Student: The target is an HTH tetR-type domain-containing protein from Leucobacter.

Target sequence: MRHTRLSLTENARRLTAKHGMNGFTVEELCEIVGISRRTFFNYFHTKEDAIIGRPSDAISDELAEWFVARGTGDAELGPALMNDLVEVSWRSFDEMLQITGSLTDMHALLEKEPEFMTRLIRENKAQHEMVRALIAKREGLEPEDPRVQLALMSLMPIVLTAAGHYFATVGSGAEPVSMRGVLEETLAQVRRLFRDPDAPIGGASPNP

Starting binder: PPTREELRNALPAFLNTTTTFVFLVELSARKIREMIESGEPIDEKRLRAHISIATESAEALADNFRA

Structure prediction before any mutation:
């Protein structure tokens, strides 16, 4: 059964793509989804917010708590951080697959109502800052610490490569690939690129 | 300081918007290719819209790398 919040976003995008922003009312949207106007405002402040969508339905509270709790708080970043970021990433992406048709509607809506692009860009920037805060909280660092920014910057090419590969194959009509598998393979490839060929294995040196 | 709810949603929201921009670049490029390969007269307004969606999405993705 589809979450009410996802259904509102899916239908709002479809209606906007077909009729434009002013071509339907909140009341009409609510009737389609089968909820009251009061229930709609529990999820979104405005019709525009429903169209843009909020990703609060992408992961559980338990997964977010799991991520933060895995930090040691000793201000030393290690490969466990990247493994855990990839783990959360593919789980969030699985939710998005359930509404893939709404991404096509988002594209059609942006063709008709280009002002929403500015809203998406603003939302992306706000979320970037919040992810920085999340990593900092996990690691016991300040959000402004350069190591926090480096961790965030290191995640982005992994996600971008995986998403680009995935959507190119979906658009071609090919069989779907595992997003988890693509993300894990991409991370492994990045690690091979950064491996120091001259580094000692194991690292321990005997004492004289 | 961010609330617990804001922190809970930060990574999924960032991944969702990032994935959305990747999808928009890919679909816009596909639409442009289809328009060119169709043999039909080019609708310049639609072509400009697809180019704008692709370039603005790509710029948003690139901005994630800025400090």
């Amino acid at each position: 059964m589809r979450h009410t919040r996802l259904s509102l976003t899916e239908n709002a995008r479809r209606l906007t793509a077909k009729h434009g922003m002013n071509g339907f009312t909140v009341e009409e949207l609510c009737e389609i989804v089968g909820i009251s106007r009061r229930t709609f405002f529990n999820y979104f402040h405005t019709k525009e917010d429903a169209i843009i969508g909020r990703p609060s339905d992408a992961i559980s509270d338990e997964l977010a708590e799991w991520f933060v709790a895995r930090g040691t708080g000793d201000a030393e970043l290690g490969p466990a951080l990247m493994n855990d970021l990839v783990e959360v990433s593919w789980r969030s992406f699985d939710e998005m697959l359930q509404i893939t048709g709404s991404l096509t509607d988002m594209h059609a809506l942006l063709e008709k109502e280009p002002e929403f692009m500015t809203r998406l860009i603003r939302e992306n920037k706000a979320q970037h800052e919040m992810v920085r805060a999340l990593i900092a909280k996990r690691e016991g660092l300040e959000p402004e610490d350069p190591r926090v920014q480096l961790a965030l910057m290191s995640l982005m090419p992994i996600v971008l490569t995986a998403a680009g590969h995935y959507f190119a194959t979906v658009g071609s009509g090919a069989e779907p690939v595992s997003m988890r598998g693509v993300l894990e393979e991409t991370l492994a490839q990045v690690r091979r690129l950064f491996r120091d060929p001259d580094a000692p294995i194991g690292g321990a040196s005997p004492n004289p | 300081p961010p609330t617990r709810e804001e922190l809970r949603n930060a990574l999924p929201a960032f991944l969702n918007t990032t994935t959305t921009f990747v999808f928009l670049v890919e679909l816009s490029a596909r639409k442009i290719r289809e328009m060119i390969e169709s043999g039909e007269p080019i609708d310049e307004k639609r072509l400009r819209a697809h180019i704008s969606i692709a370039t603005e999405s790509a710029e948003a993705l690139a901005d994630n790398f800025r400090a």

Tutor: Every structure and binding effect here comes from computation rather than measurement.

Student: What do p.Leu15Ile, p.Thr20Val and p.Phe21Lys do to the binder?

Tutor: They are predicted to weaken binding. Phe21 lies against target Leu120, Ile121 and Asn124; lysine keeps Ile121 and pairs with target Glu123, perhaps a poor exchange for the ring's packing. Ile15 and Val20 also change neighbours, so the cause may be shared.

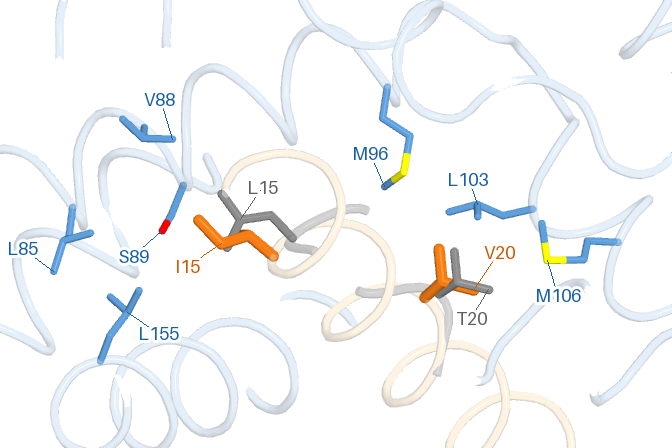
Mutations p.Leu15Ile and p.Thr20Val, with old side chains gray, new ones orange, and target residues including Val88, Ser89 and Met96 blue. Dashes in these pictures mark polar contacts in a single prediction; only those that persist from model to model count as bonds in the text.

Student: And p.Phe14Asn, p.Phe23Leu and p.Glu26Thr?

Tutor: That design ranks lower, and the binder shifts. Phe14 nestles among target His128, Val131, Leu152 and Met156, a largely hydrophobic pocket that small, polar asparagine hardly reaches.

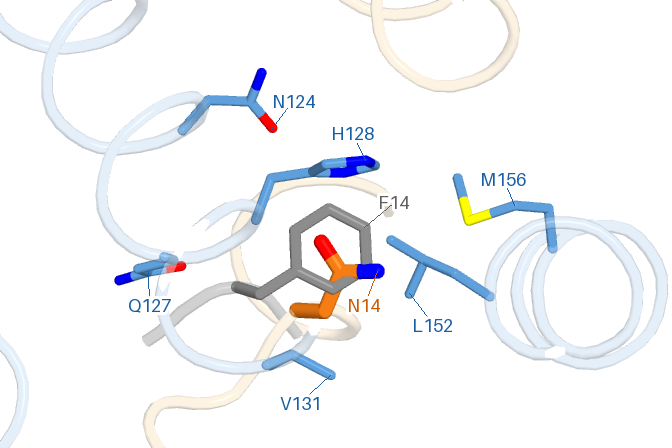
Mutation p.Phe14Asn among target His128, Val131 and Leu152.

Student: What about p.Thr19Phe with p.Glu26Phe?

Tutor: This comes out far ahead in the prediction and becomes the parent sequence. Phe19 keeps threonine's contacts with target Phe93, Met96 and Phe167, adding Leu97, Leu103, Ala163 and Tyr166. The ring apparently fills a hydrophobic hollow. Phe26 also reaches target Phe167, whereas glutamate has no lasting partner.

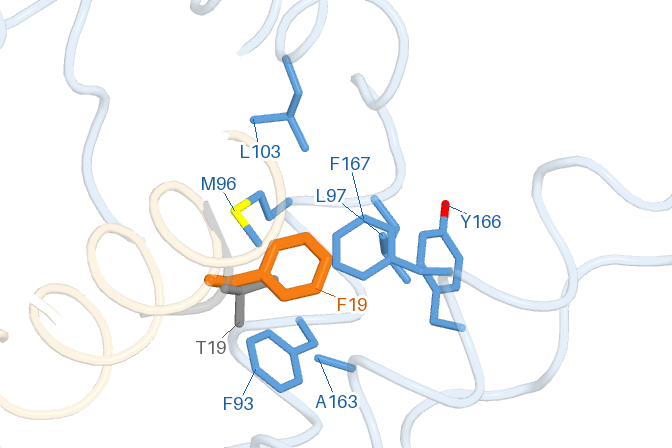
Mutation p.Thr19Phe among target Phe93, Met96, Tyr166 and Phe167.

Student: How do p.Glu5Gln, p.Leu15Pro and p.Thr20Tyr fare?

Tutor: They rank far lower. Tyr20 gains hydrogen bonds to target Arg13 and Ser102, but the binder moves, and position 15 loses target Ser89 and Val159. Proline, lacking a backbone amide hydrogen, may distort the binder's first helix.

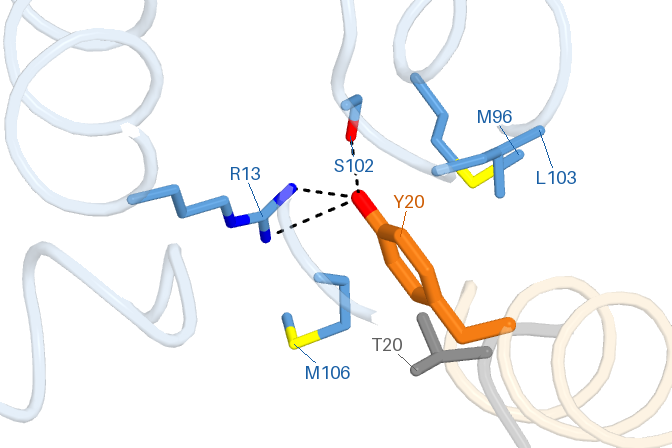
Mutation p.Thr20Tyr beside target Arg13, Met96 and Ser102.

Student: And p.Leu7Gln, p.Leu11Ala and p.Leu24Ala?

Tutor: Predicted binding weakens. In a shifted pose, position 7 trades target Met130 for Arg91, position 11 leaves target Val88 and Val131, and position 24 only grazes target His107. Together, these leucines probably help seat the first helix.

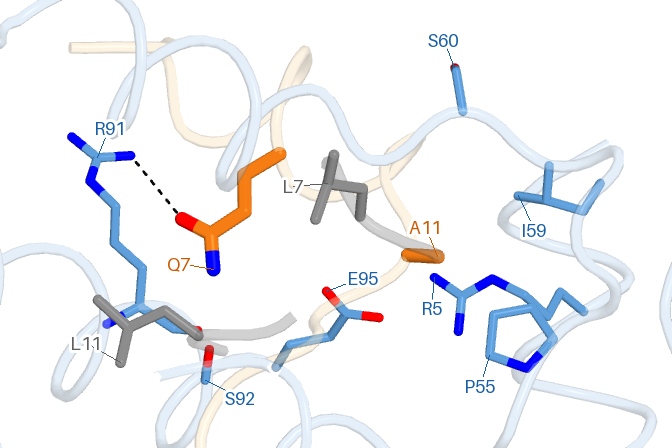
Mutations p.Leu11Ala and p.Leu7Gln near target Pro55 and Arg91, with the old binder overlaid on the new pose.

Student: What happens with p.Ala10Tyr, p.Asn16His and p.Phe65Tyr?

Tutor: The design ranks much lower. His16 hydrogen-bonds to the target backbone at Ser92 instead of Ile52, while Tyr10 loses target Val131. On the second helix, Tyr65 exchanges target Leu160 for Pro157. These modest changes don't readily explain so large a drop.

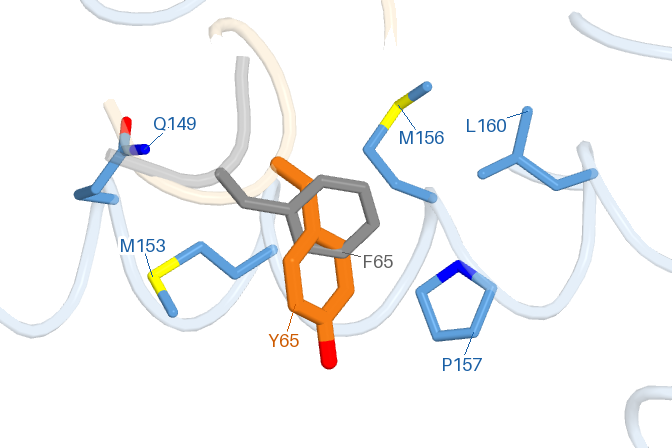
Mutation p.Phe65Tyr beside target Met156, Pro157 and Leu160.

Student: And with p.Phe14Thr, p.Phe19Leu and p.Ala60Gln?

Tutor: Binding is predicted to weaken sharply, and the binder repositions. Thr14 makes only glancing contacts, and Leu19 misses target Leu97, Leu103, Tyr166 and Phe167. Removing both rings likely leaves their pockets underfilled.

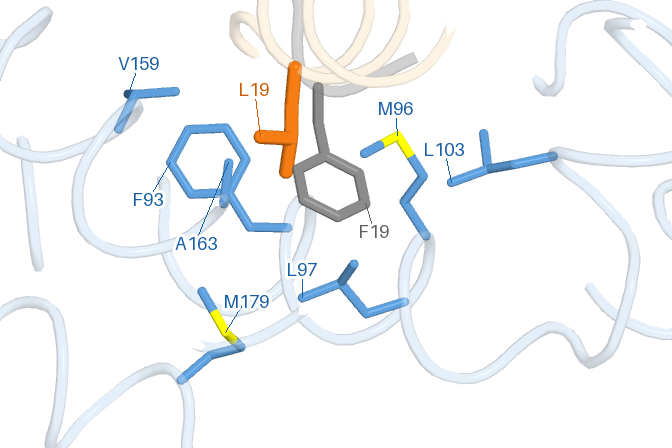
Mutation p.Phe19Leu among target Phe93, Met96 and Ala163.

Student: What of p.Thr17Ser and p.Val22Ile?

Tutor: They rank about level, so the parent sequence stays. Ser17 keeps the hydrogen bond to target Gln127, though not to Asn124, and Ile22 still meets target Ala163 and Phe167. Both preserve their side chain's character.

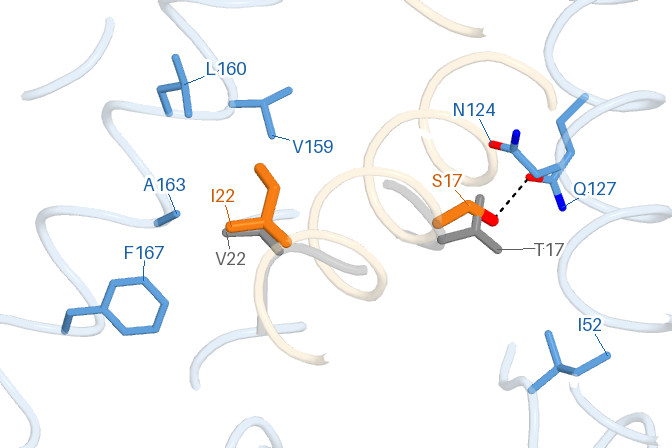
Mutations p.Val22Ile and p.Thr17Ser near target Asn124, Gln127, Ala163 and Phe167.

Student: How about p.Glu6Asp, p.Asn16Ala and p.Phe26Ser?

Tutor: Predicted binding is essentially unchanged, and none is kept. Asp6 and Ala16 retain target Met130 and Met96, respectively. Ser26 gives up target Phe167, hinting that Phe26 matters less than Phe19, although no design isolates either.

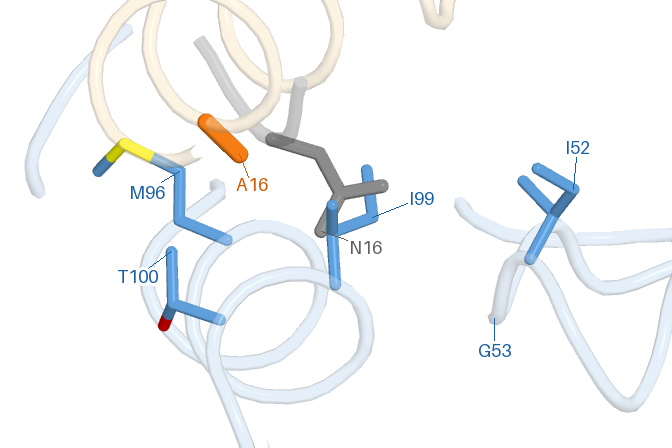
Mutation p.Asn16Ala beside target Ile52, Met96 and Ile99.

Student: And p.Leu15Asn with p.Ser28Gln?

Tutor: The pair falls far behind in the prediction, with the binder displaced. Gln28 preserves the hydrogen bond to target His107. Asn15 gains one to target Ser89, but burying its amide beside target Val159 plausibly costs more than that bond repays.

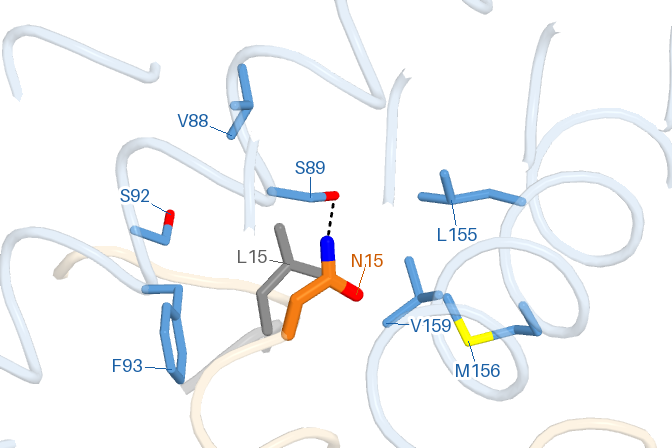
Mutation p.Leu15Asn among target Ser89, Ser92 and Val159.

Student: What do p.Arg46Lys, p.Ser52Arg and p.Phe65Leu do?

Tutor: They are predicted to strengthen binding, and all three, on the second helix, join the parent sequence. Lys46 loses the salt bridge to target Glu111, Arg52 merely brushes that region, and Leu65 keeps target Met156 but loses Leu160. Those contacts don't explain the gain, though elsewhere binder Arg8 acquires a salt bridge to target Asp57.

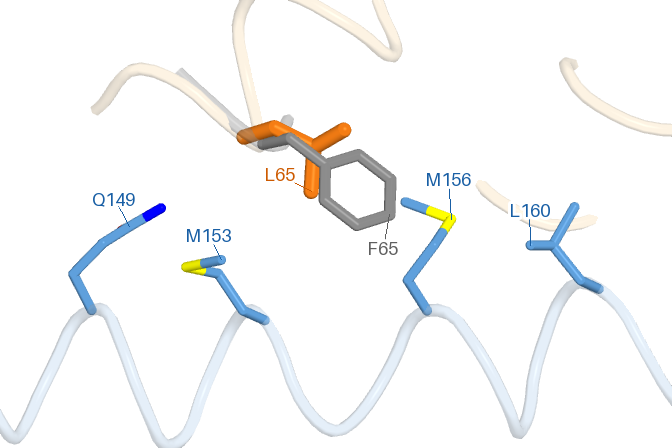
Mutation p.Phe65Leu beside target Met156 and Leu160.

Student: What about p.Ala10Ser, p.Phe21Tyr and p.Phe23Thr?

Tutor: This design ranks lower than the new parent sequence. Tyr21 trades packing against target Leu120 and Ile121 for a hydrogen bond to the Leu120 backbone, while Thr23 loses target Phe167 and Val170. Reduced hydrophobic contact is a likely reason.

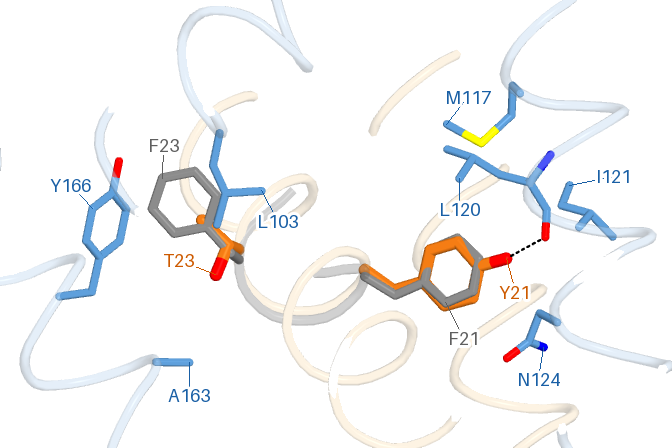
Mutations p.Phe23Thr and p.Phe21Tyr near target Leu103, Leu120, Asn124 and Tyr166.

Student: And p.Ala10Gln, p.Pro12Val and p.Phe14Asn?

Tutor: Modelled binding is much weaker. Asn14 loses target His128, Val131, Leu152 and Leu155, again suggesting a vacated pocket. However, Val12 also leaves target Pro55, Ile59 and Leu63, and Gln10 leaves target Met130.

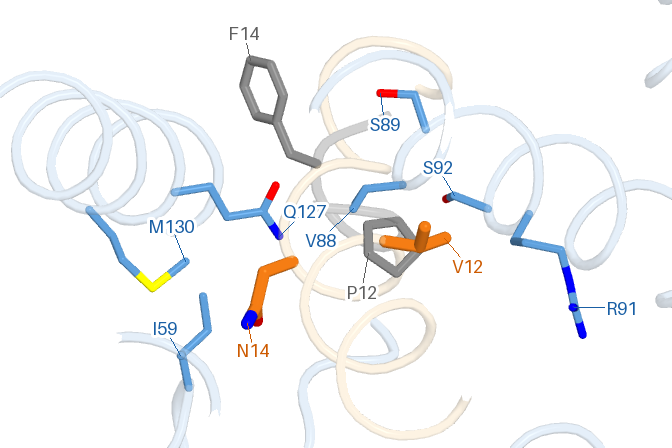
Mutations p.Phe14Asn and p.Pro12Val near target Ser92, Gln127 and Met130, with the old binder overlaid on the new pose.

Student: How does p.Lys31Glu with p.Leu61Met compare?

Tutor: It roughly ties in the prediction and isn't carried forward. Glu31 loosens contact with target His107, while Met61 settles more closely against target Met156. Either both changes are minor or they offset each other.

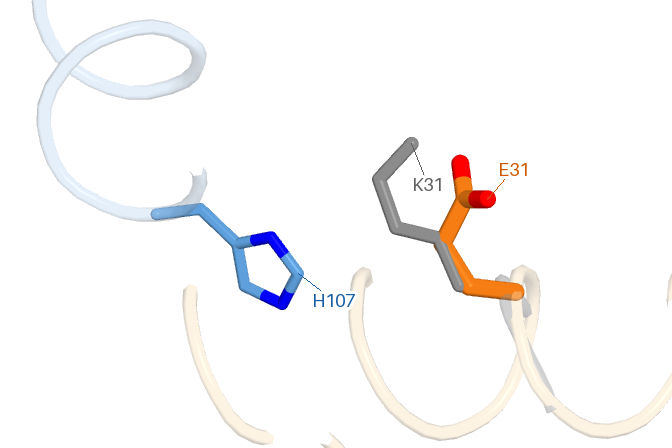
Mutation p.Lys31Glu beside target His107.

Student: And p.Phe14Val with p.Ala67His?

Tutor: That ranks far lower, with an altered pose. Terminal His67 gains a backbone hydrogen bond to target Gln149, but Val14 keeps only target Val131 among the ring's partners. This pocket seems to need bulk as well as hydrophobicity.

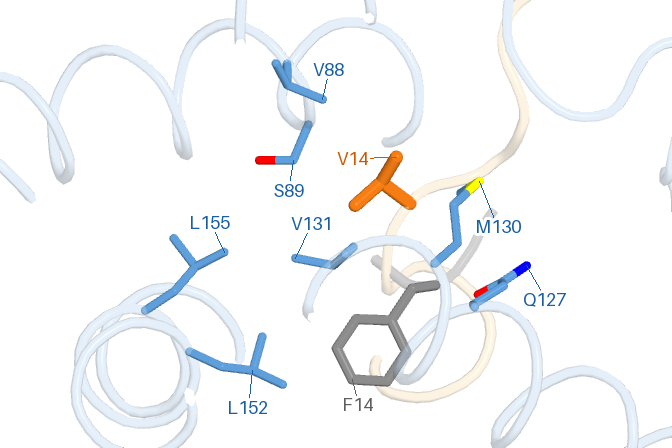
Mutation p.Phe14Val among target Val131, Leu152 and Leu155.

Student: What happens with p.Ala10Glu and p.Phe26Tyr?

Tutor: They come out behind in the prediction. Glu10 keeps target Met130 and adds a salt bridge to target Arg54; Tyr26 still touches target Phe167. Neither explains the decline, although binder Phe23 and Leu27 lose some packing.

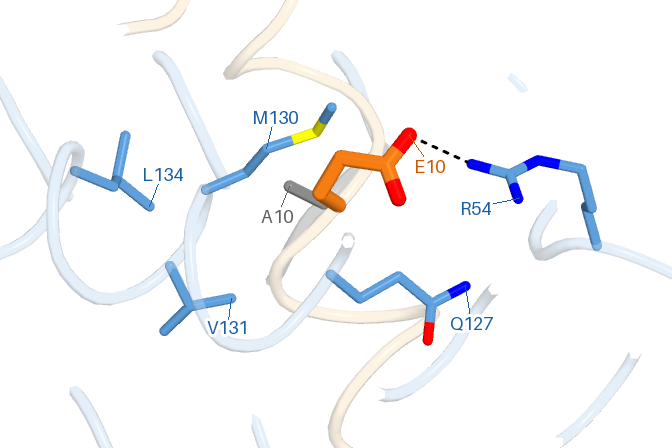
Mutation p.Ala10Glu near target Arg54 and Met130.

Student: And p.Glu5Tyr, p.Arg30Phe and p.Ile53Ser?

Tutor: These are predicted to weaken binding greatly. Ile53, on the second helix, rests against target His107, Leu110, Glu111 and Met117, a patch serine scarcely reaches. Tyr5 loses the salt bridge to target Arg54, and Phe30 the hydrogen bond to target Val170's backbone. All three may contribute.

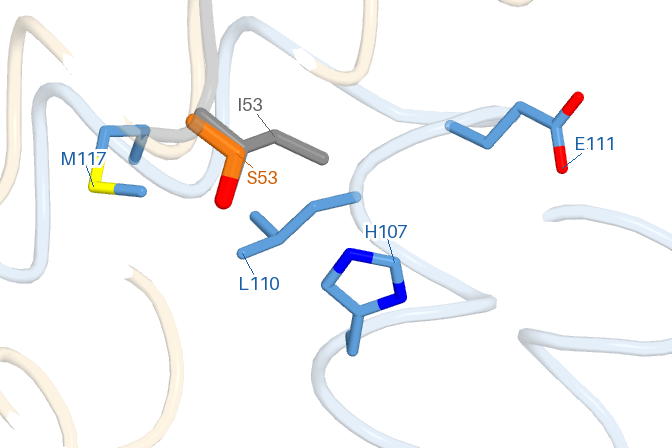
Mutation p.Ile53Ser among target His107, Leu110, Glu111 and Met117.

Student: Which design ranks highest overall?

Tutor: The one carrying p.Thr19Phe, p.Glu26Phe, p.Arg46Lys, p.Ser52Arg and p.Phe65Leu. It ranks far above the start, with a confidently predicted interface.

Final binder: PPTREELRNALPAFLNTTFTFVFLVFLSARKIREMIESGEPIDEKKLRAHIRIATESAEALADNLRA

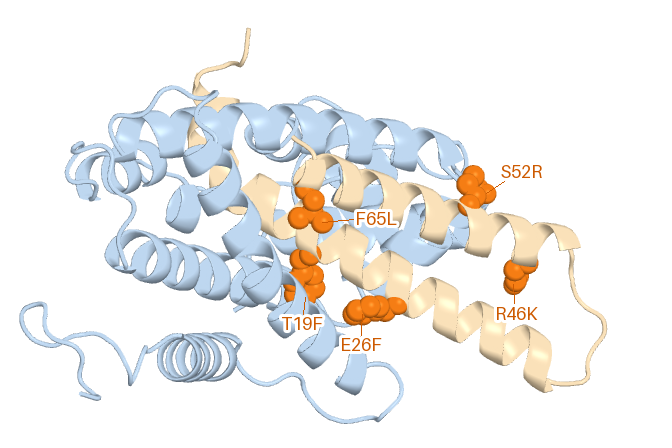
The final complex, with target pale blue, binder pale orange, and side chains differing from the start as orange spheres.

Student: So what does this target want from a binder?

Tutor: Since the mutations come in groups, individual roles are inferred. The predictions favor a first helix with large aromatics at 14, facing target Val131 and Leu152, and at 19, facing target Phe93 and Tyr166. They favor supporting these with leucines at 7, 11, 15 and 24, phenylalanines at 21 and 23, and the second helix's Ile53 against target Leu110 and Met117.

Conservative changes at binder positions 6, 17 and 22 appear tolerated. The predictions argue against shrinking the main hydrophobic side chains, making them polar, or placing proline at 15, even when new hydrogen bonds or salt bridges come in exchange.